The target is the OTU domain of the ubiquitin thioesterase Otu1 from Drosophila melanogaster.

Target sequence: LLKKVVPADNSCLFTSIRFVLNGKVDNEGSEMMRHIIAQEVAADPQSYNDAVLGKSNAEYCAWIQKADSWGGAIEVSILSNYYGIEIDVVDIQNAIINRFGEDKNFGLRVFLLFDGIHYDPLYME

Starting minibinder sequence: QADRARLERELREAQESFLGLFPEEDDPEEAPLSSVSFPRERAEDAFREIQRKADRIRELRRQLAQ

A model of the two together, with the target as the first chain:
Amino acid sequence: LLKKVVPADNSCLFTSIRFVLNGKVDNEGSEMMRHIIAQEVAADPQSYNDAVLGKSNAEYCAWIQKADSWGGAIEVSILSNYYGIEIDVVDIQNAIINRFGEDKNFGLRVFLLFDGIHYDPLYME
Amino acid sequence: QADRARLERELREAQESFLGLFPEEDDPEEAPLSSVSFPRERAEDAFREIQRKADRIRELRRQLAQ
């Protein structure tokens, strides 16, 4: 596996996921992904309640759509289900692999590398 | 004392081996789709290799914490 270094900014998770979906780095699709997440969260307030989100459903939707918010595990889970792929996040700080969407038996798997702050996509030659 | 020094050396080596799975390269902005998403079976080999090395690190950390 090889690491593709993406810009180390607040959208690195979304940039990394676009790379494993499309095979290229771009900075234009993060706003769209933030919007998708907000739509999914707003559509299911029973699953995405204050206890899960740490704030109200509406506050979370507004927050994730701000360019300076950082995406994390909730966003990975939503995007895994939305795009129908298993996302395996290699957490090098804790030496674990967090699997998202494993229970759905999706036909394709992708890998991200997480260092405690920053996400980068992994790929094979 | 000797046991601790050995475990610390083994942990350092295990960490180097783990990070060595993910080399950076001078990379194009694009990659073929077949290189970024994988059938479950092909991904499983990579997953097991990563997990094996990660498990080694966690075990060594546990022994050093005792």

Every structure and binding outcome here comes from computation, not measurement.

## Variant 1: F22I and V36G

According to the prediction, F22I with V36G makes the binder worse at holding the target. Binder F22 rests against target L1, V90, L113 and L122, whereas isoleucine reaches only L122. Glycine at 36 trades packing against target F19 and V20 for a backbone hydrogen bond. Both changes remove nonpolar contact, so either could be responsible. The starting sequence remains the working design.

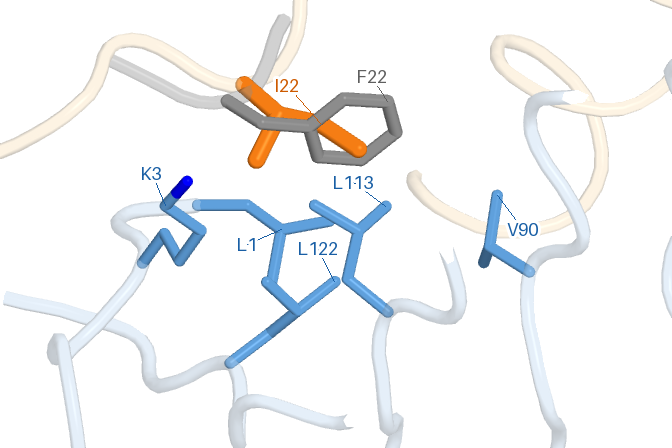
F22I beside target L1, V90, L113 and L122, with the old side chain gray, the new one orange and target residues blue. In every panel, a dashed line is a polar contact in that particular model; the discussion ignores those that don't recur across predictions.

## Variant 2: P23F, V36F, S37W and E44Q

With P23F, V36F, S37W and E44Q, predicted binding persists about unchanged. In the binder's loop, F36 leaves target F19 for P121 and Y123, and W37 adds target V20 and K24. However, F23 loses a backbone hydrogen bond to target K3, and Q44 loses the salt bridge to target R109. Gains and losses may cancel, and nothing is kept.

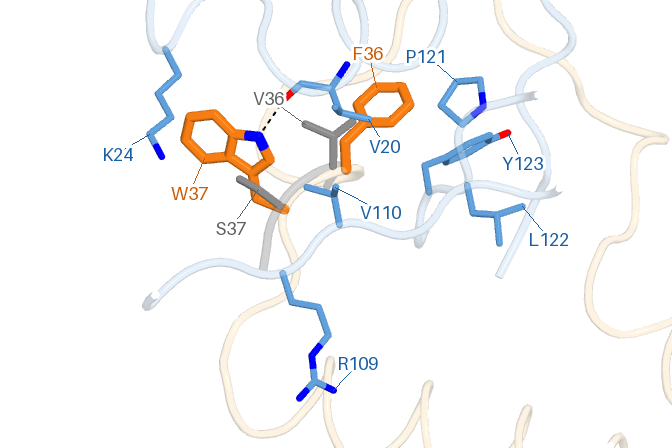
V36F and S37W near target V20, K24, P121 and Y123.

## Variant 3: F38L, A43Q, A54M and R61H

For F38L, A43Q, A54M and R61H, the modelled consequence is much worse binding. In the working design, binder F38 and A43 touch target F111, while binder A54 and R61 meet target A95 and Q93, respectively. Enlarging two alanines at the interface could cause crowding, but the variant cannot be placed reliably on the target, so the cause stays open. It is dropped.

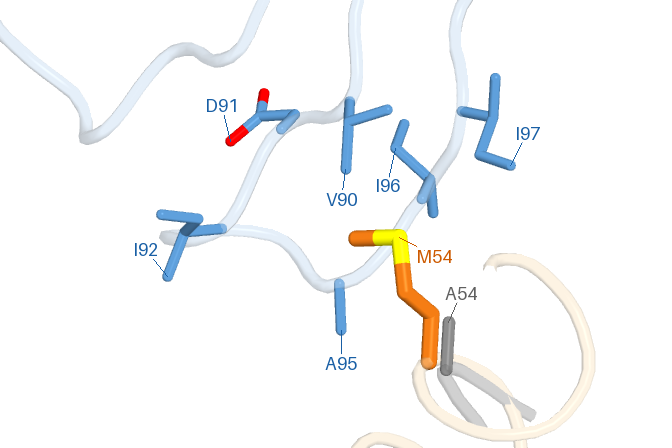
A54M near target A95, I96 and I97.

## Variant 4: F18N and E30L

The computation for F18N with E30L gives far weaker binding, and the pair is discarded. Beforehand, F18 in the binder's first helix covers target V90 and I92, and binder E30 lies against target K24. Polar asparagine plausibly suits the nonpolar patch poorly, though no dependable bound structure is available to check this.

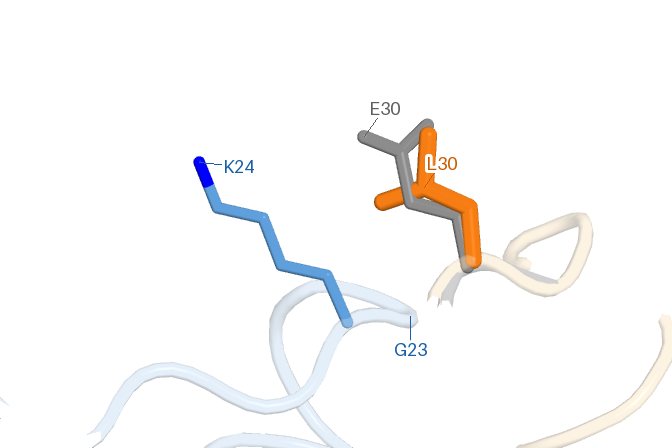
E30L beside target G23 and K24.

## Variant 5: F18I, S35L, E44Q and A54V

Grafting F18I, S35L, E44Q and A54V onto the working design loosens its predicted grip, so none is retained. Binder L35 adds packing with target M124 and E125, and binder V54 with target I96. Yet isoleucine at 18 makes no stable contact, and the salt bridge from 44 disappears. Since variant 2 tolerates E44Q, losing the ring at 18 is the likelier cause.

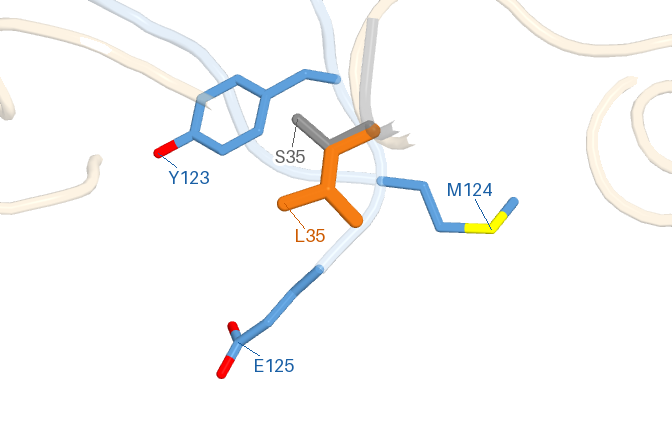
S35L beside target Y123, M124 and E125.

## Variant 6: E29Q, A31Q, S37I and R61L

According to the prediction, E29Q, A31Q, S37I and R61L leave the binder no better or worse at holding the target. Binder positions 29 and 31 keep their hydrogen bonds, which use backbone atoms. Binder Q31 gains target F19 and Y123, and I37 gains target V20 and V110, while L61 lets go of target Q93. Extra contacts need not bring a net benefit, and the working design stands.

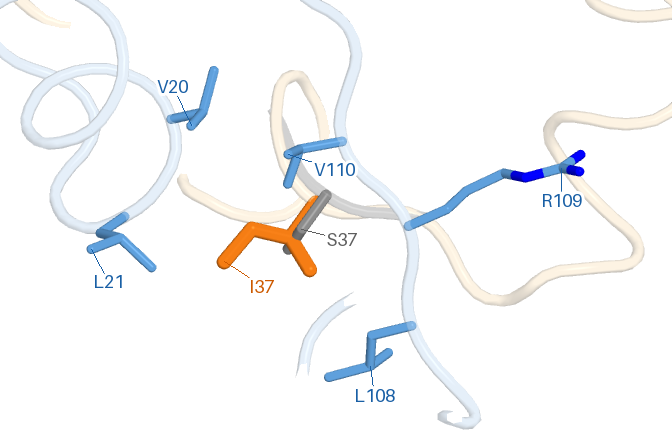
S37I near target V20, L108 and V110.

## Variant 7: E29Q, F38Y, F47R and Q51K

With E29Q, F38Y, F47R and Q51K, binding is expected to stay about level. Binder Y38 keeps its packing and adds a hydrogen bond to target M124. Binder R47 gives up target I97 and forms salt bridges with target E86 and D88, but sits near the target's positive R99 and R109. Repulsion may offset attraction. The changes are left behind.

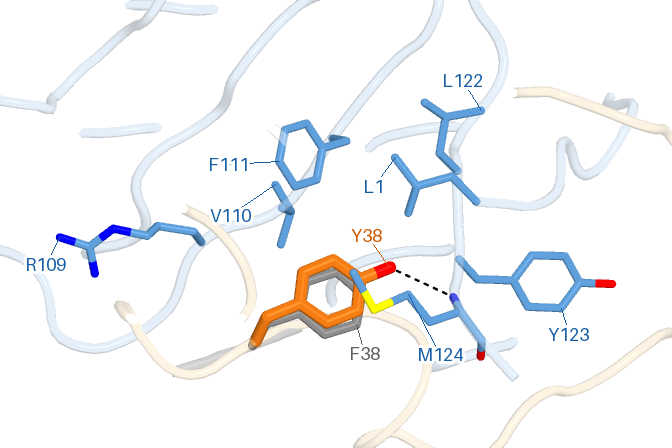
F38Y near target R109, F111 and M124.

## Variant 8: E25A and I50M

For E25A with I50M, the modelled consequence is slightly better binding. In the binder's second helix, flexible M50 keeps target V90 and F111 and reaches L1 in place of I97. Binder A25 adds packing with target Y123 and a backbone hydrogen bond to target K3. Either could supply the small gain, and both enter the working design.

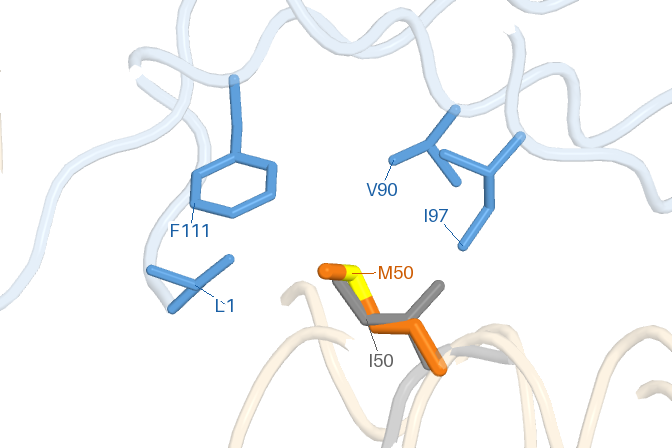
I50M among target L1, V90, I97 and F111.

## Variant 9: A25R, E30D, F38Y and R40K

The computation for A25R, E30D, F38Y and R40K gives essentially unaltered binding. Binder R25 forms a salt bridge with target E125, while the shorter lysine at 40 loses the one with target E86. Binder D30 and Y38 largely preserve their contacts. One charge pair may simply replace another, and the variant is not adopted.

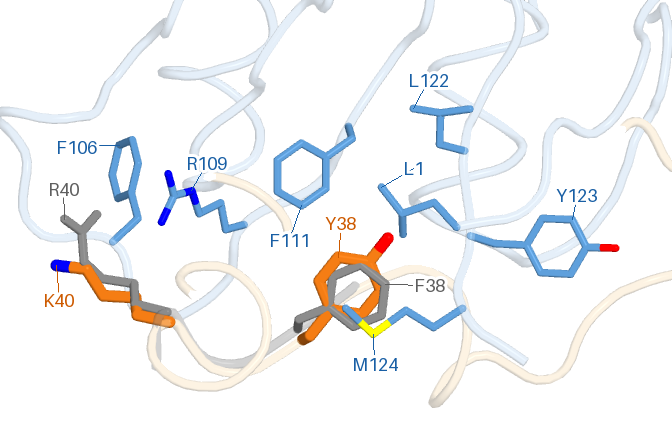
F38Y and R40K near target F106, R109, F111 and M124.

## Variant 10: S35A and F47Y

Adding S35A and F47Y to the working design leaves its predicted grip unchanged. Binder position 35 bonds to target M124 through its backbone, which alanine can do equally well. Tyrosine at 47 covers target I97, R99, R109 and F111 just as phenylalanine does, apparently gaining nothing from its hydroxyl. Neither is kept.

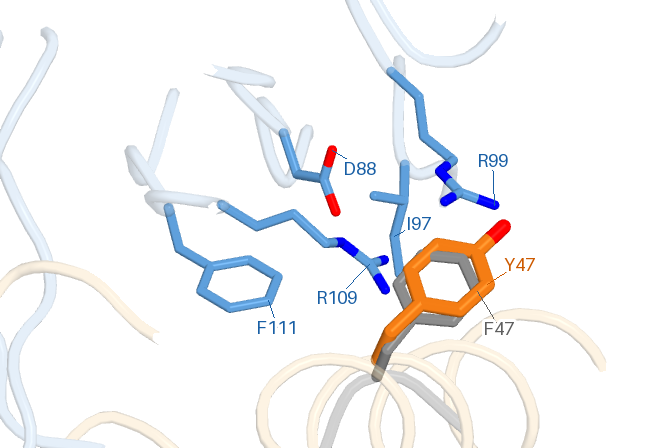
F47Y among target I97, R99, R109 and F111.

## Variant 11: F38E

According to the prediction, F38E makes the binder no better or worse at holding the target. Glutamate still touches target F111 and M124, and a hydrogen bond to the M124 backbone replaces the one to target R109. The ring seems dispensable in this setting, although the working design retains F38.

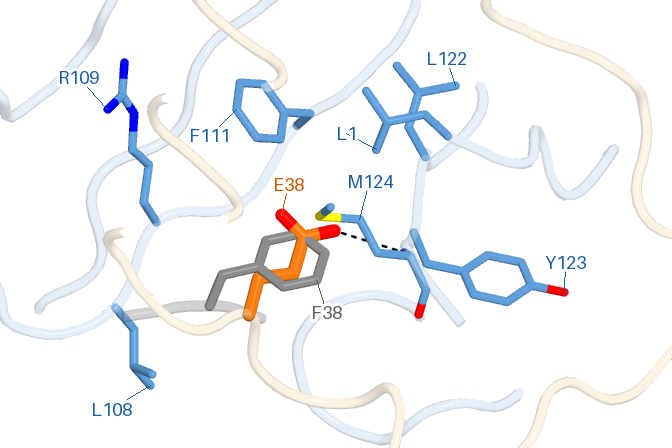
F38E near target R109, F111 and M124.

## Variant 12: S37R

For the S37R variant, predicted binding remains about the same. Serine only grazes the target, whereas arginine hydrogen-bonds to the backbone of target V20 and L21 and lies along L21, L108 and V110. Elsewhere, binder R58 loses its bond to target A95. The contacts do not clearly explain the lack of gain, and serine stays.

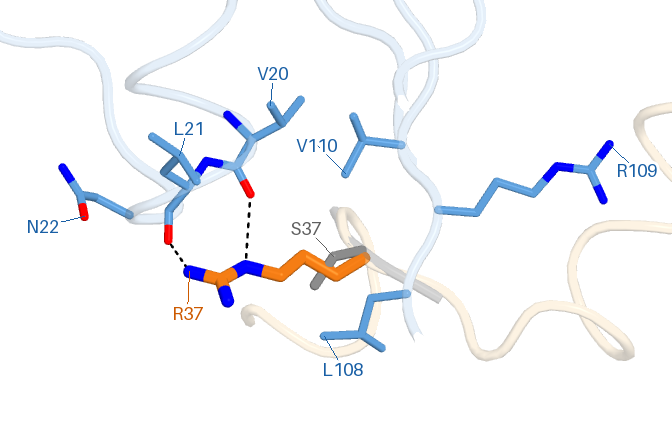
S37R near target V20, L21, L108 and V110.

## Variant 13: A25R, S37R, A43S and E44D

For A25R, S37R, A43S and E44D, the modelled consequence is better binding, and all four join the working design. Binder R37 repeats its contacts from variant 12. Binder S43 gains hydrogen bonds to target R109 as the shorter D44 gives up its salt bridge there, and binder R25 touches only target L2.

S37R alone is neutral, so the gain presumably needs at least one of the other changes. The new bonding around target R109 is a candidate, but it is not tested separately.

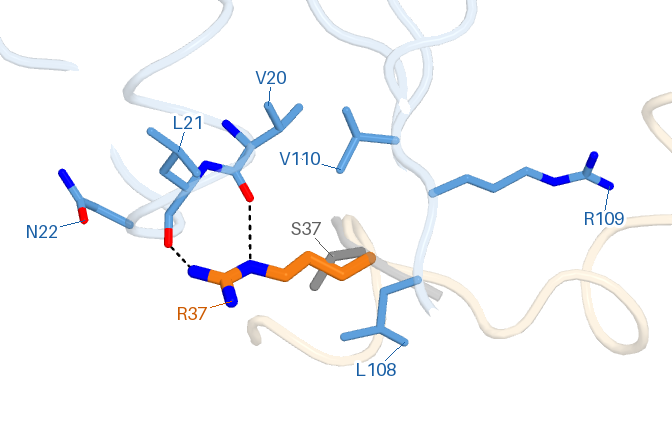
S37R with target V20, L21, L108, R109 and V110.

## Variant 14: E24Y, E29V, V36F and R37M

The computation for E24Y, E29V, V36F and R37M gives about the same binding. Binder Y24 loses the salt bridge to target K3, and V29 loses its bond to target V25. Methionine at 37 keeps arginine's packing without its hydrogen bonds, while binder F36 adds target G23. These polar loop contacts appear replaceable, but the working design stays as it is.

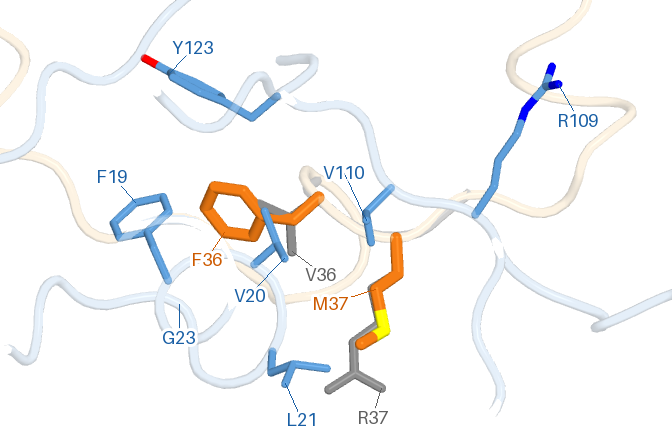
V36F and R37M near target F19, V20, L21, G23 and Y123.

## Variant 15: P39T

Grafting P39T onto the working design improves its predicted grip, and the change is carried forward. Proline rests against target L108, whereas threonine only brushes target G107, L108 and R109, so the contacts do not explain the gain. Replacing rigid proline may let the backbone settle more comfortably just before the binder's second helix.

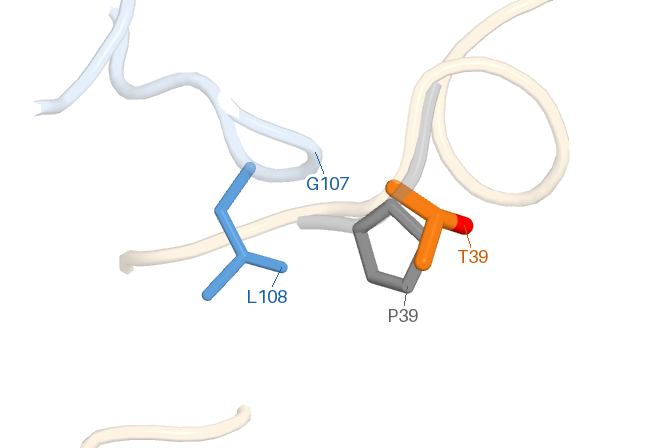
P39T beside target G107 and L108.

## Variant 16: P23T and F47N

According to the prediction, P23T with F47N makes the binder worse at holding the target. Binder T23 adds a backbone hydrogen bond to target L1. Binder N47 bonds to target R99 but abandons I97 and F111. Tyrosine and arginine, both tolerated at 47, still reach target F111, which suggests that asparagine is too small. Both changes are dropped.

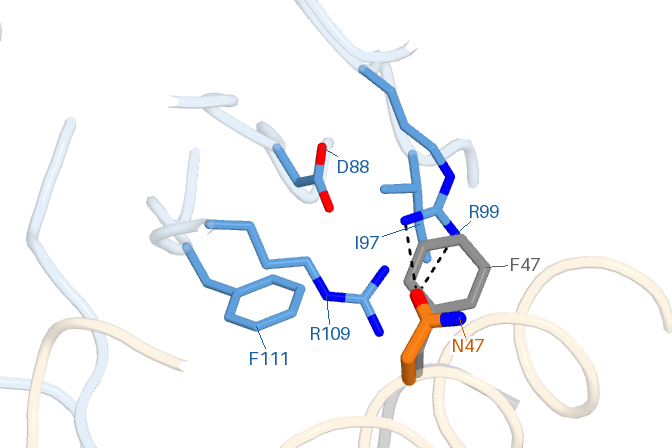
F47N near target I97, R99, R109 and F111.

## Variant 17: I57V

For the I57V variant, binding is expected to hold steady. Valine is one carbon smaller but still meets target A95, so the extra bulk of isoleucine seems to matter little. The working design keeps I57.

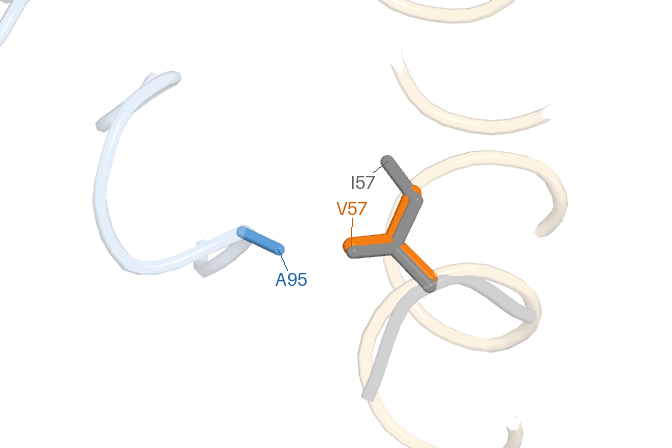
I57V beside target A95.

## Variant 18: F18L, L21I, R25H and A31S

For F18L, L21I, R25H and A31S, the modelled consequence is much worse binding, and the set is rejected. Binder L18 keeps target I92 but loses V90, H25 lacks the salt bridge that R25 now makes with target E125, and S31 leaves target F19. Binder position 21 hardly engages either way. The losses may add up, though replacing F18 again accompanies a setback.

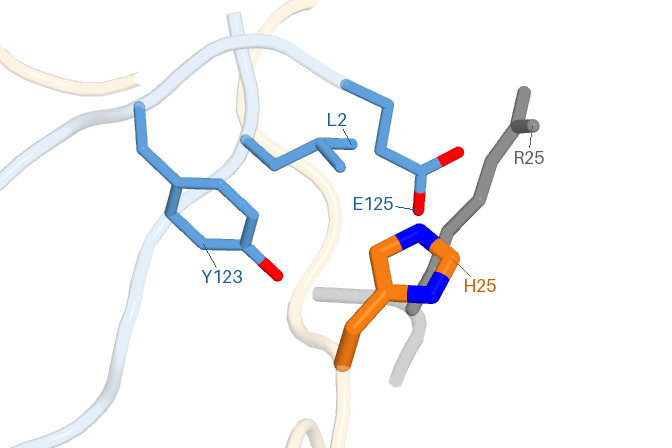
R25H near target L2, Y123 and E125.

## Variant 19: E30H and F38E

The computation for E30H with F38E gives weaker binding, so neither is kept. Binder H30 still touches target K24, but E38 loses target F111, which it retains in variant 11. That difference may matter, as may removing a negative charge beside target K24. A change that is neutral alone need not be safe in a new context.

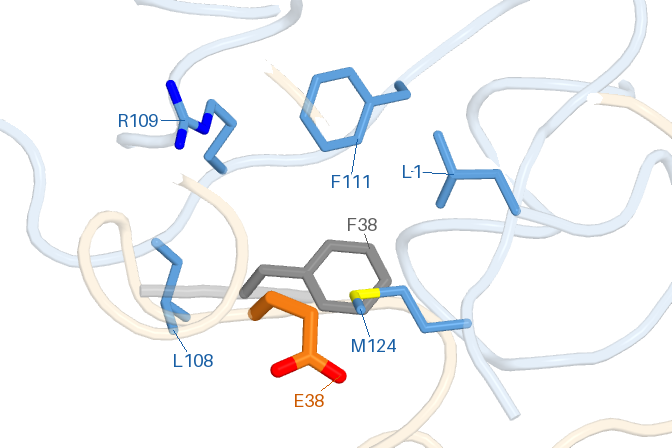
F38E with target L108, R109, F111 and M124.

## The resulting design

The best design overall is variant 15, which differs from the start by E25R, S37R, P39T, A43S, E44D and I50M. Its predicted binding is far better than the starting design's, with moderate confidence in the modelled interface.

Final sequence: QADRARLERELREAQESFLGLFPERDDPEEAPLSSVRFTRERSDDAFREMQRKADRIRELRRQLAQ

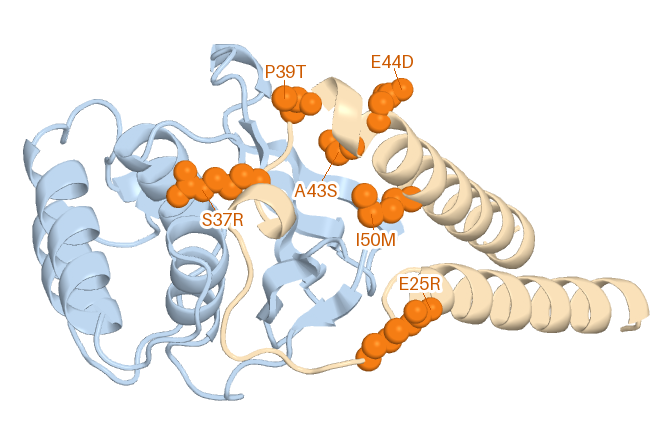
The final complex, with the target pale blue, the binder pale orange and side chains that differ from the start as orange spheres.

## What this target wants

The predictions favor large nonpolar side chains over the target surface formed by V90, I92, I97, F111, L113 and L122. Binder F18, F22, F47 and M50 cover it, with tyrosine or even arginine tolerated at 47. Binder V36 packs beside target F19 and V20, where phenylalanine also fits, and an aromatic ring is the safer choice at 38.

Around this core, the favored combination has binder R25 and R40 pairing with target E125 and E86, respectively, a long R37 reaching the target backbone, and a small, polar S43 bonding to target R109. Threonine in place of proline at 39 is the only improvement traced to a single change. Binder positions 29 and 35 bond through their backbones and accept some variety.

The predictions argue against replacing F18, even with another nonpolar residue, shrinking 22, 36 or 47, and enlarging 43 and 54 together. Each of these cautions is inferred from variants with several changes, and the one about F18 has the most consistent support.